User: The target is a DUF2799 domain-containing protein from Gammaproteobacteria.

Target sequence: MLRKTNFREGWRIAGLLLAASIAGGCATMSESECINADWREVGRNDGLEGKRQTQLARHYDACIKYGITPDRDEYMAGREAGLNVYCTQDSGYWEGRNGVGYQRVCPASSEPAFLTGYRAGQSVYDAIENIRSVRGQMDSAKARIDSLEDEIRKLESPDDESDTEEKKPAGNIEDRRREIGRIEDELDSLRVLRALAVVEYTRAIEIANNLGYPEEFRLDEIL

Starting minibinder: MSLKEALKDFGRKYGLDDPDDFDDLDDSSAFSAMNSLISDAQRNGHLEGAREKFEQFLIEYLAKQ

Backbone model:
Amino acid sequence: MLRKTNFREGWRIAGLLLAASIAGGCATMSESECINADWREVGRNDGLEGKRQTQLARHYDACIKYGITPDRDEYMAGREAGLNVYCTQDSGYWEGRNGVGYQRVCPASSEPAFLTGYRAGQSVYDAIENIRSVRGQMDSAKARIDSLEDEIRKLESPDDESDTEEKKPAGNIEDRRREIGRIEDELDSLRVLRALAVVEYTRAIEIANNLGYPEEFRLDEIL
Amino acid sequence: MSLKEALKDFGRKYGLDDPDDFDDLDDSSAFSAMNSLISDAQRNGHLEGAREKFEQFLIEYLAKQ
């Protein structure tokens, strides 16, 4: 995944361009990075991003082909320092708010603070995604109705009459009208689900605001 | 009826809005303004069950959209 659709508004903001990380068969470090590595700083950056210790194995795999072996003690010391910054309520909020999974890396002394923020942020993220999901289902249902209405119009045309072994045009039209009725019932249910999702969104925003995180209602993007 | 107009009606029903405050707002801004009014009314006891009333309004309005 290179793009997070929940941050897209259809506009481009001039700003820092960050290359998205590529998962799977991609090396975590280039040859130049391996040769010049400060393993404490590599560890610190991984800790700041809340990465598990197993990230070191990925660095090993990336660098061993160049004859470079990570300094484990320096890496782990750096990672611990980075985790001290990562394992905070504020970091937790923005991780959850951005839909980033928590890798269970925080020690027991700081994990409660991280999770307090993480749960609040995640609730906002999930509420927005749920509304978008219901909206997508409603859009699909409406498109299906439009398609069925087009089919009915074709069946009412003299050019669409069929020979003797097919259903009467009125019977085929009635099947499609019955399907439209089923989809309209589905839309009624989806409208209720959307309403409940918007209620959950308002509750998530209130929790975030009460913890000190300003969140704006973006209903014009969601409804 | 637009969300903004429905919010103005809701606010008038419970004495929560000044119609002039909403005239220049879009739906999202009107929603945010009403949500703030509801939070204040709940906190200060100005309207009993303010949050629940607002949530019921949202369910009723959005179920028809």

Reply: All the structures and binding effects discussed here are computed predictions, not measurements.

User: How would binding to the target shift if the binder took on S28T+L62F+Q65F?

Reply: It would probably not shift, so the starting design remains the reference. Binder Phe62 keeps the leucine's contacts and adds target Leu223, while the backbone hydrogen bond from position 65 moves from target Arg191 to Arg194. Binder Thr28 loses the serine's hydrogen bonds to target Leu219 and Asp220. The gains and losses may cancel.

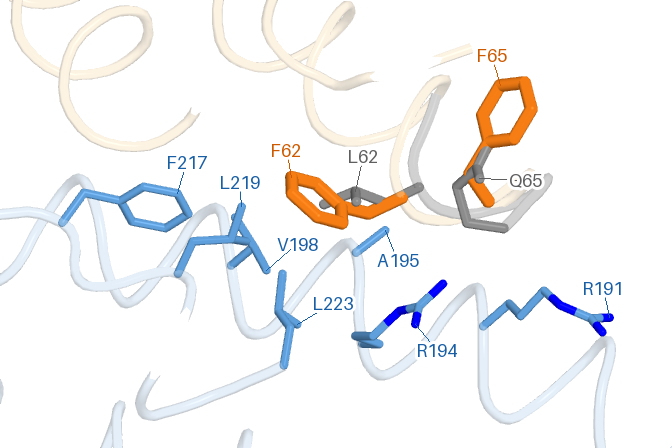
L62F+Q65F near target Arg191, Arg194 and Leu223, with old side chains gray, new ones orange and target residues blue. The close-ups each come from a single predicted structure, whose polar contacts are dashed; only those that persist from model to model count as bonds in the text.

User: Would the N35W+L58V+A63Y design bind better or worse than the reference?

Reply: Neither; it is predicted to bind about the same. Binder Trp35 lies against target Thr202, Glu206 and Phe217, Val58 adds target Val198, and Tyr63 meets target Arg191 and Val192. However, binder positions 35 and 39 both lose hydrogen bonds to Glu206, perhaps offsetting the extra packing.

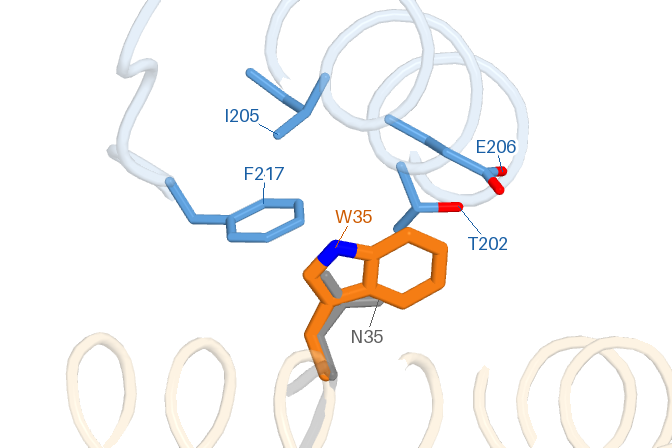
N35W beside target Thr202, Glu206 and Phe217.

User: Judge the G49L+R51Y+A63I design: does binding drop?

Reply: Yes, predicted binding drops sharply, leaving no reliable bound structure. Removing binder Arg51 takes away the salt bridge to target Glu206, a plausible cause, though replacing the binder's flexible loop residue Gly49 could also strain its fold.

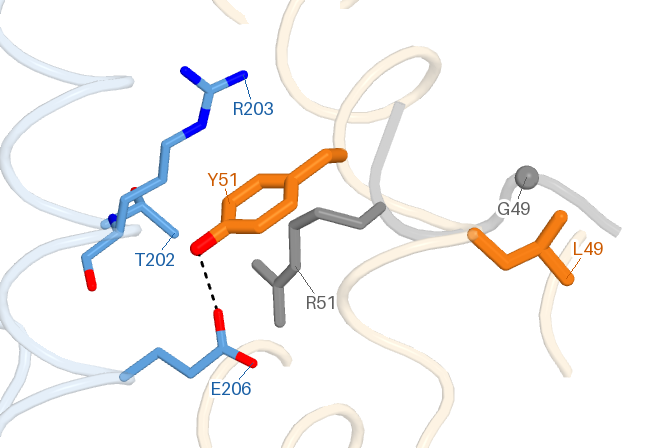
R51Y+G49L with target Thr202, Arg203 and Glu206.

User: Does S28D+M34F+A63I impair binding to the target?

Reply: No; predicted binding is left intact, and the reference stays. Binder Asp28 keeps hydrogen bonds to the backbone of target Leu219 and Asp220 and packs along that loop, but puts a negative charge near Asp220. Binder Ile63 gains target Val192, Ile59 loses target Leu196, and Phe34 makes no lasting contact.

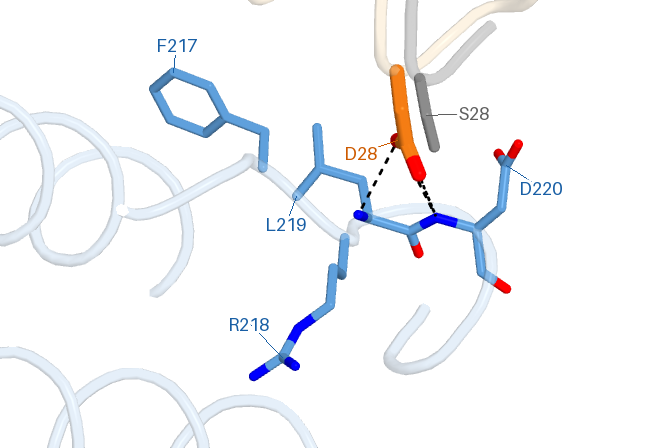
S28D beside the target loop from Phe217 to Asp220.

User: How would binding shift with R51M+E55I+Q65H?

Reply: It would likely weaken greatly. The replacements remove salt bridges from binder Arg51 to target Glu206 and from binder Glu55 to target Arg203. Hydrophobic side chains cannot supply those charge pairs, which may explain the loss, but the new contacts cannot be modelled with confidence.

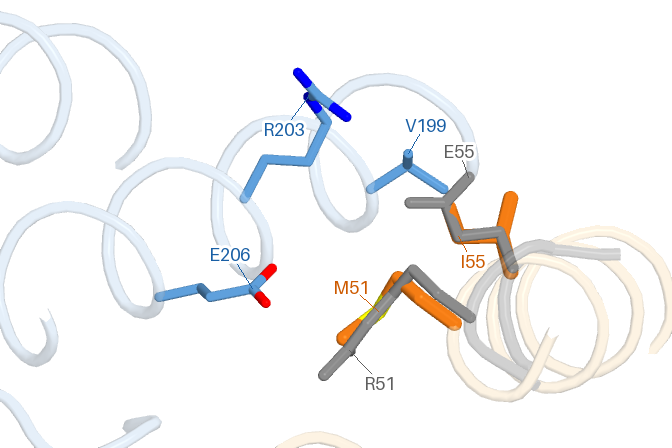
E55I+R51M near target Val199, Arg203 and Glu206.

User: Would S39K+A63D+Q65R bind better or worse than the reference?

Reply: Far worse, by prediction, with no dependable placement on the target. The binder gives up Ser39, which hydrogen-bonds to target Glu206, and Asp63 would bring a charge near the target's hydrophobic Val192. Either could hurt, as could binder Arg65.

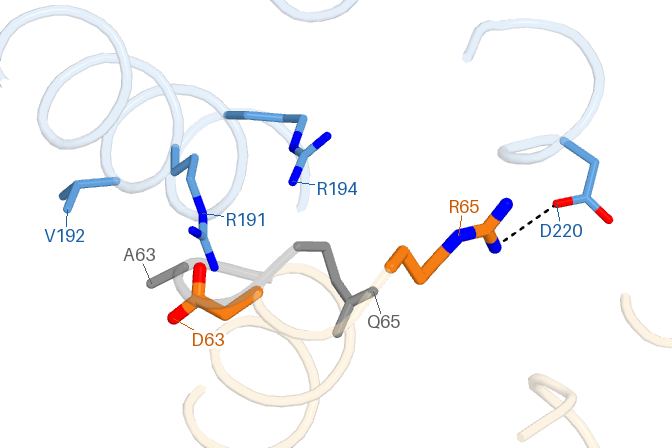
Q65R+A63D with target Arg191, Val192 and Arg194.

User: Judge S28N+N35M+I38V: does binding drop?

Reply: No, it is predicted to climb, and this design becomes the reference. Binder Asn28 hydrogen-bonds to the backbone of target Phe217 and Leu219, where serine reaches Leu219 and Asp220. Binder Met35 trades a hydrogen bond with target Glu206 for packing against Thr202, retaining Phe217. Binder Val38 has no steady contact. An amide suits exposed backbone and methionine suits an aromatic neighbour, but neither effect is isolated.

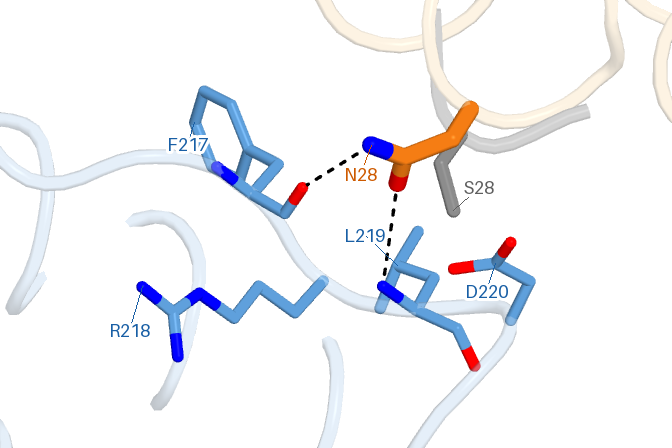
S28N beside target Phe217, Arg218, Leu219 and Asp220.

User: Does N28D+M34F+M35K impair binding?

Reply: Yes, predicted binding is severely impaired, and no trustworthy complex emerges. Binder Asp28 and Phe34 are tolerated together in an earlier design, so suspicion falls on Lys35, which puts a charge where methionine rests against target Thr202 and Phe217.

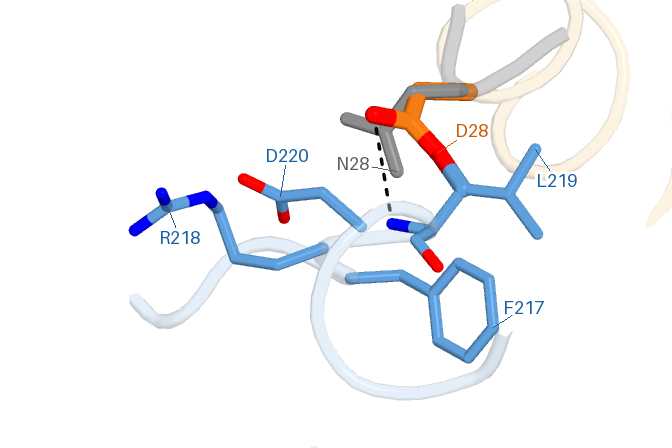
N28D with the target loop from Phe217 to Asp220.

User: How would binding shift if the binder took on S39Q+R51G+I59R?

Reply: It would likely weaken a great deal, with the bound arrangement left uncertain. Binder Gly51 cannot keep the arginine's bonds to target Thr202 and Glu206, and may loosen its helix. Binder Arg59 also seems ill suited to the isoleucine's hydrophobic site on target Ala195, Leu196 and Val199.

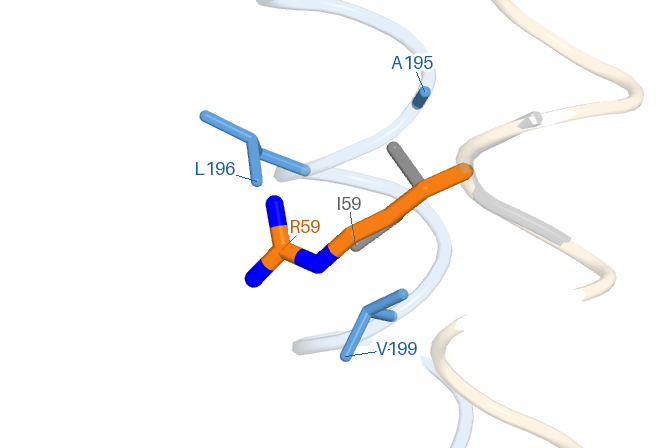
I59R laid onto the earlier design's pose, near target Ala195, Leu196 and Val199.

User: Would M35Q+A63I bind better or worse than the reference?

Reply: Better, the prediction says, making this the new reference. Binder Gln35 exchanges the methionine's packing for a hydrogen bond to the backbone of target Thr202. Binder Ile63 reaches target Val192, which alanine only grazes. Binder Leu3 also settles against target Phe217 and Leu219 as binder Phe31 leaves Leu219. Since A63I appears earlier without a gain, Gln35 or the combination may be responsible.

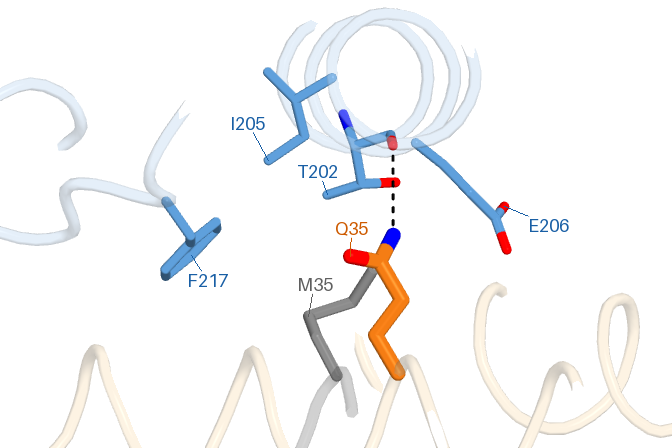
M35Q beside target Thr202, Glu206 and Phe217.

User: Judge the N28D+K64Q design: does binding drop?

Reply: No, it is expected to hold steady, and the reference is unchanged. Like asparagine, binder Asp28 touches target Phe217 and Arg218 and hydrogen-bonds to the Leu219 backbone. Binder position 64 has no stable contact either way.

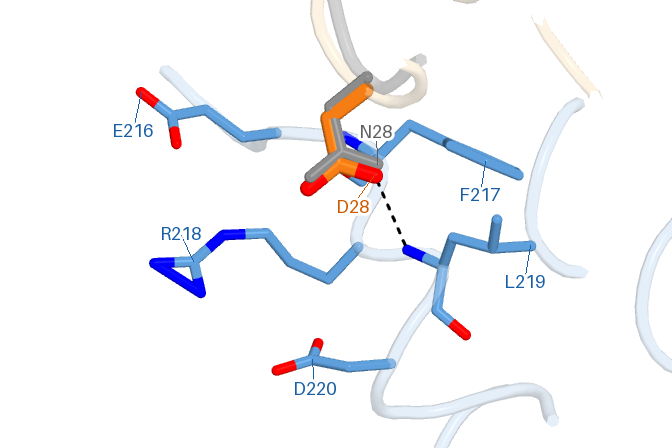
N28D near target Phe217, Arg218 and Leu219.

User: Does L3N+F31V+I59Y impair binding?

Reply: Yes, the predicted loss is large, and the binder has no convincing docked position. Binder Leu3 and Phe31 both cover target Phe217, so making one polar and shrinking the other probably erodes that hydrophobic cluster. Binder Tyr59 may also be too bulky against the target helix.

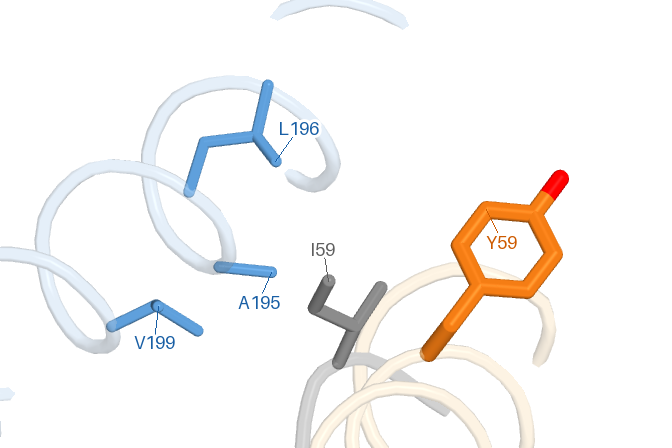
I59Y laid onto the earlier design's pose, beside target Ala195, Leu196 and Val199.

User: How would binding shift with L3F+S32A+L58E?

Reply: It would likely weaken. Binder Phe3 keeps the leucine's partners, Ala32 loses only a glancing touch on target Phe217, and Glu58 gains a hydrogen bond to target Thr202. These contacts do not explain the decline, though partly burying the glutamate's charge could be costly.

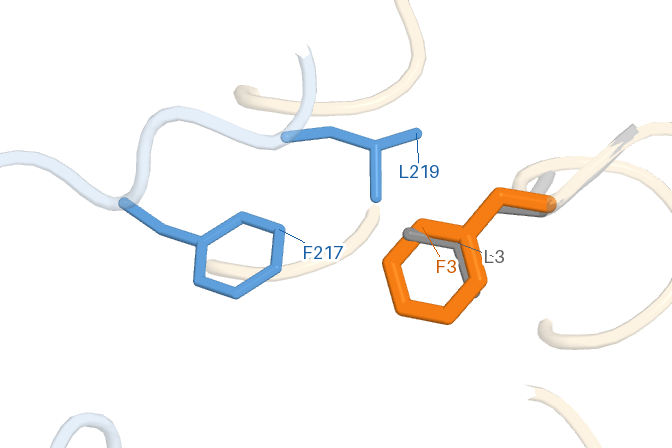
L3F beside target Phe217 and Leu219.

User: Would Y14N+N28D+Y61W bind better or worse than the reference?

Reply: Better, as modelled, so all three replacements carry forward. Binder Trp61 nestles against target Leu219 and Leu223, where tyrosine has no steady contact. Binder Asp28 adds a salt bridge to target Arg218, and binder Gln35 and Ser39 pick up target Glu206. Binder Asn14 stays off the interface. Because N28D brings no gain alongside K64Q, the tryptophan's broad hydrophobic face is a plausible contributor, though it is not isolated.

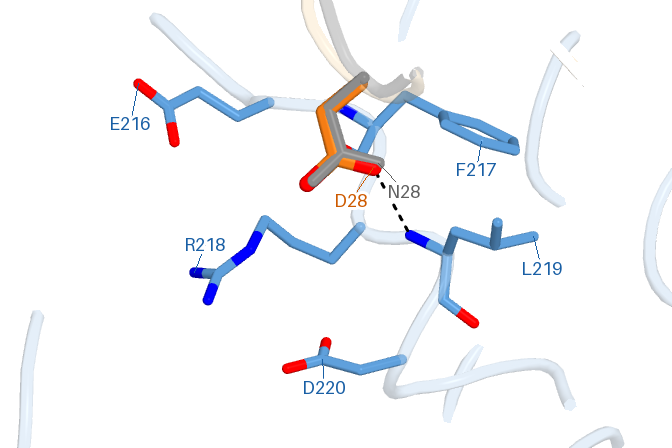
N28D with target Phe217, Arg218, Leu219 and Asp220.

User: Judge D28Q+Q35R+I63V: does binding drop?

Reply: Yes, it is predicted to drop. Binder Gln28 still bonds to the target loop's backbone but loses the Arg218 salt bridge. Binder Arg35 leaves target Thr202 and Glu206 for Asn209, while binder Val63 keeps target Val192. Binder Leu3 and Phe31 lose target Phe217 and Thr202, respectively, suggesting a looser fit nearby.

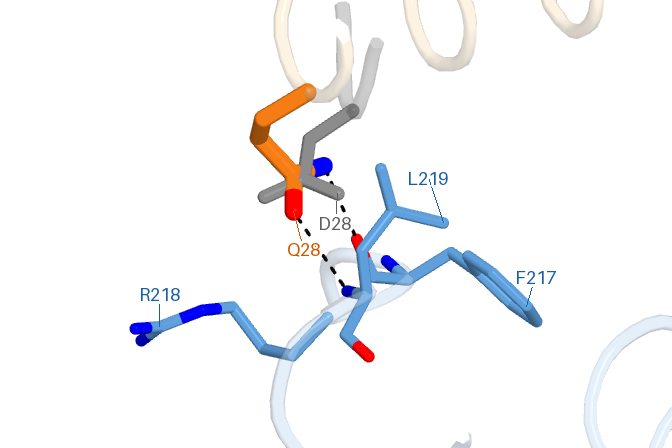
D28Q beside target Phe217, Arg218 and Leu219.

User: Which design is best overall?

Reply: The one carrying Y14N+S28D+N35Q+I38V+Y61W+A63I relative to the start. Its predicted binding is far better than the starting design's, and its interface is modelled with confidence.

Final sequence: MSLKEALKDFGRKNGLDDPDDFDDLDDDSAFSAMQSLVSDAQRNGHLEGAREKFEQFLIEWLIKQ

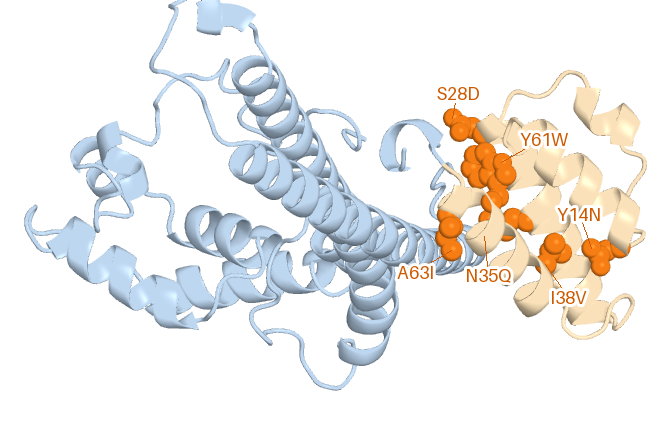
The whole final complex, with the target pale blue, the binder pale orange and side chains that differ from the start as orange spheres.

User: What does this target want from a binder?

Reply: The predictions favor hydrophobic cover on two target patches. Binder Leu3, Phe31 and Trp61 cover target Phe217, Leu219 and Leu223, while binder Ile59, Leu62 and Ile63 line the target helix at Val192, Ala195, Val198 and Val199.

Around these, they favor matched polar partners: binder Arg51 and Ser39 for target Glu206, binder Glu55 for target Arg203, and binder Gln35 for the backbone of target Thr202. At binder position 28, aspartate or asparagine suits the target loop's backbone, and aspartate can also pair with Arg218.

They disfavor designs that remove the binder's Arg51, put a positive charge at 35, add charge at 58, 59 or 63, replace Ser39 with a long side chain, or strip hydrophobic bulk from 3 and 31. Each of those changes comes with other replacements, so the individual warnings are inferences.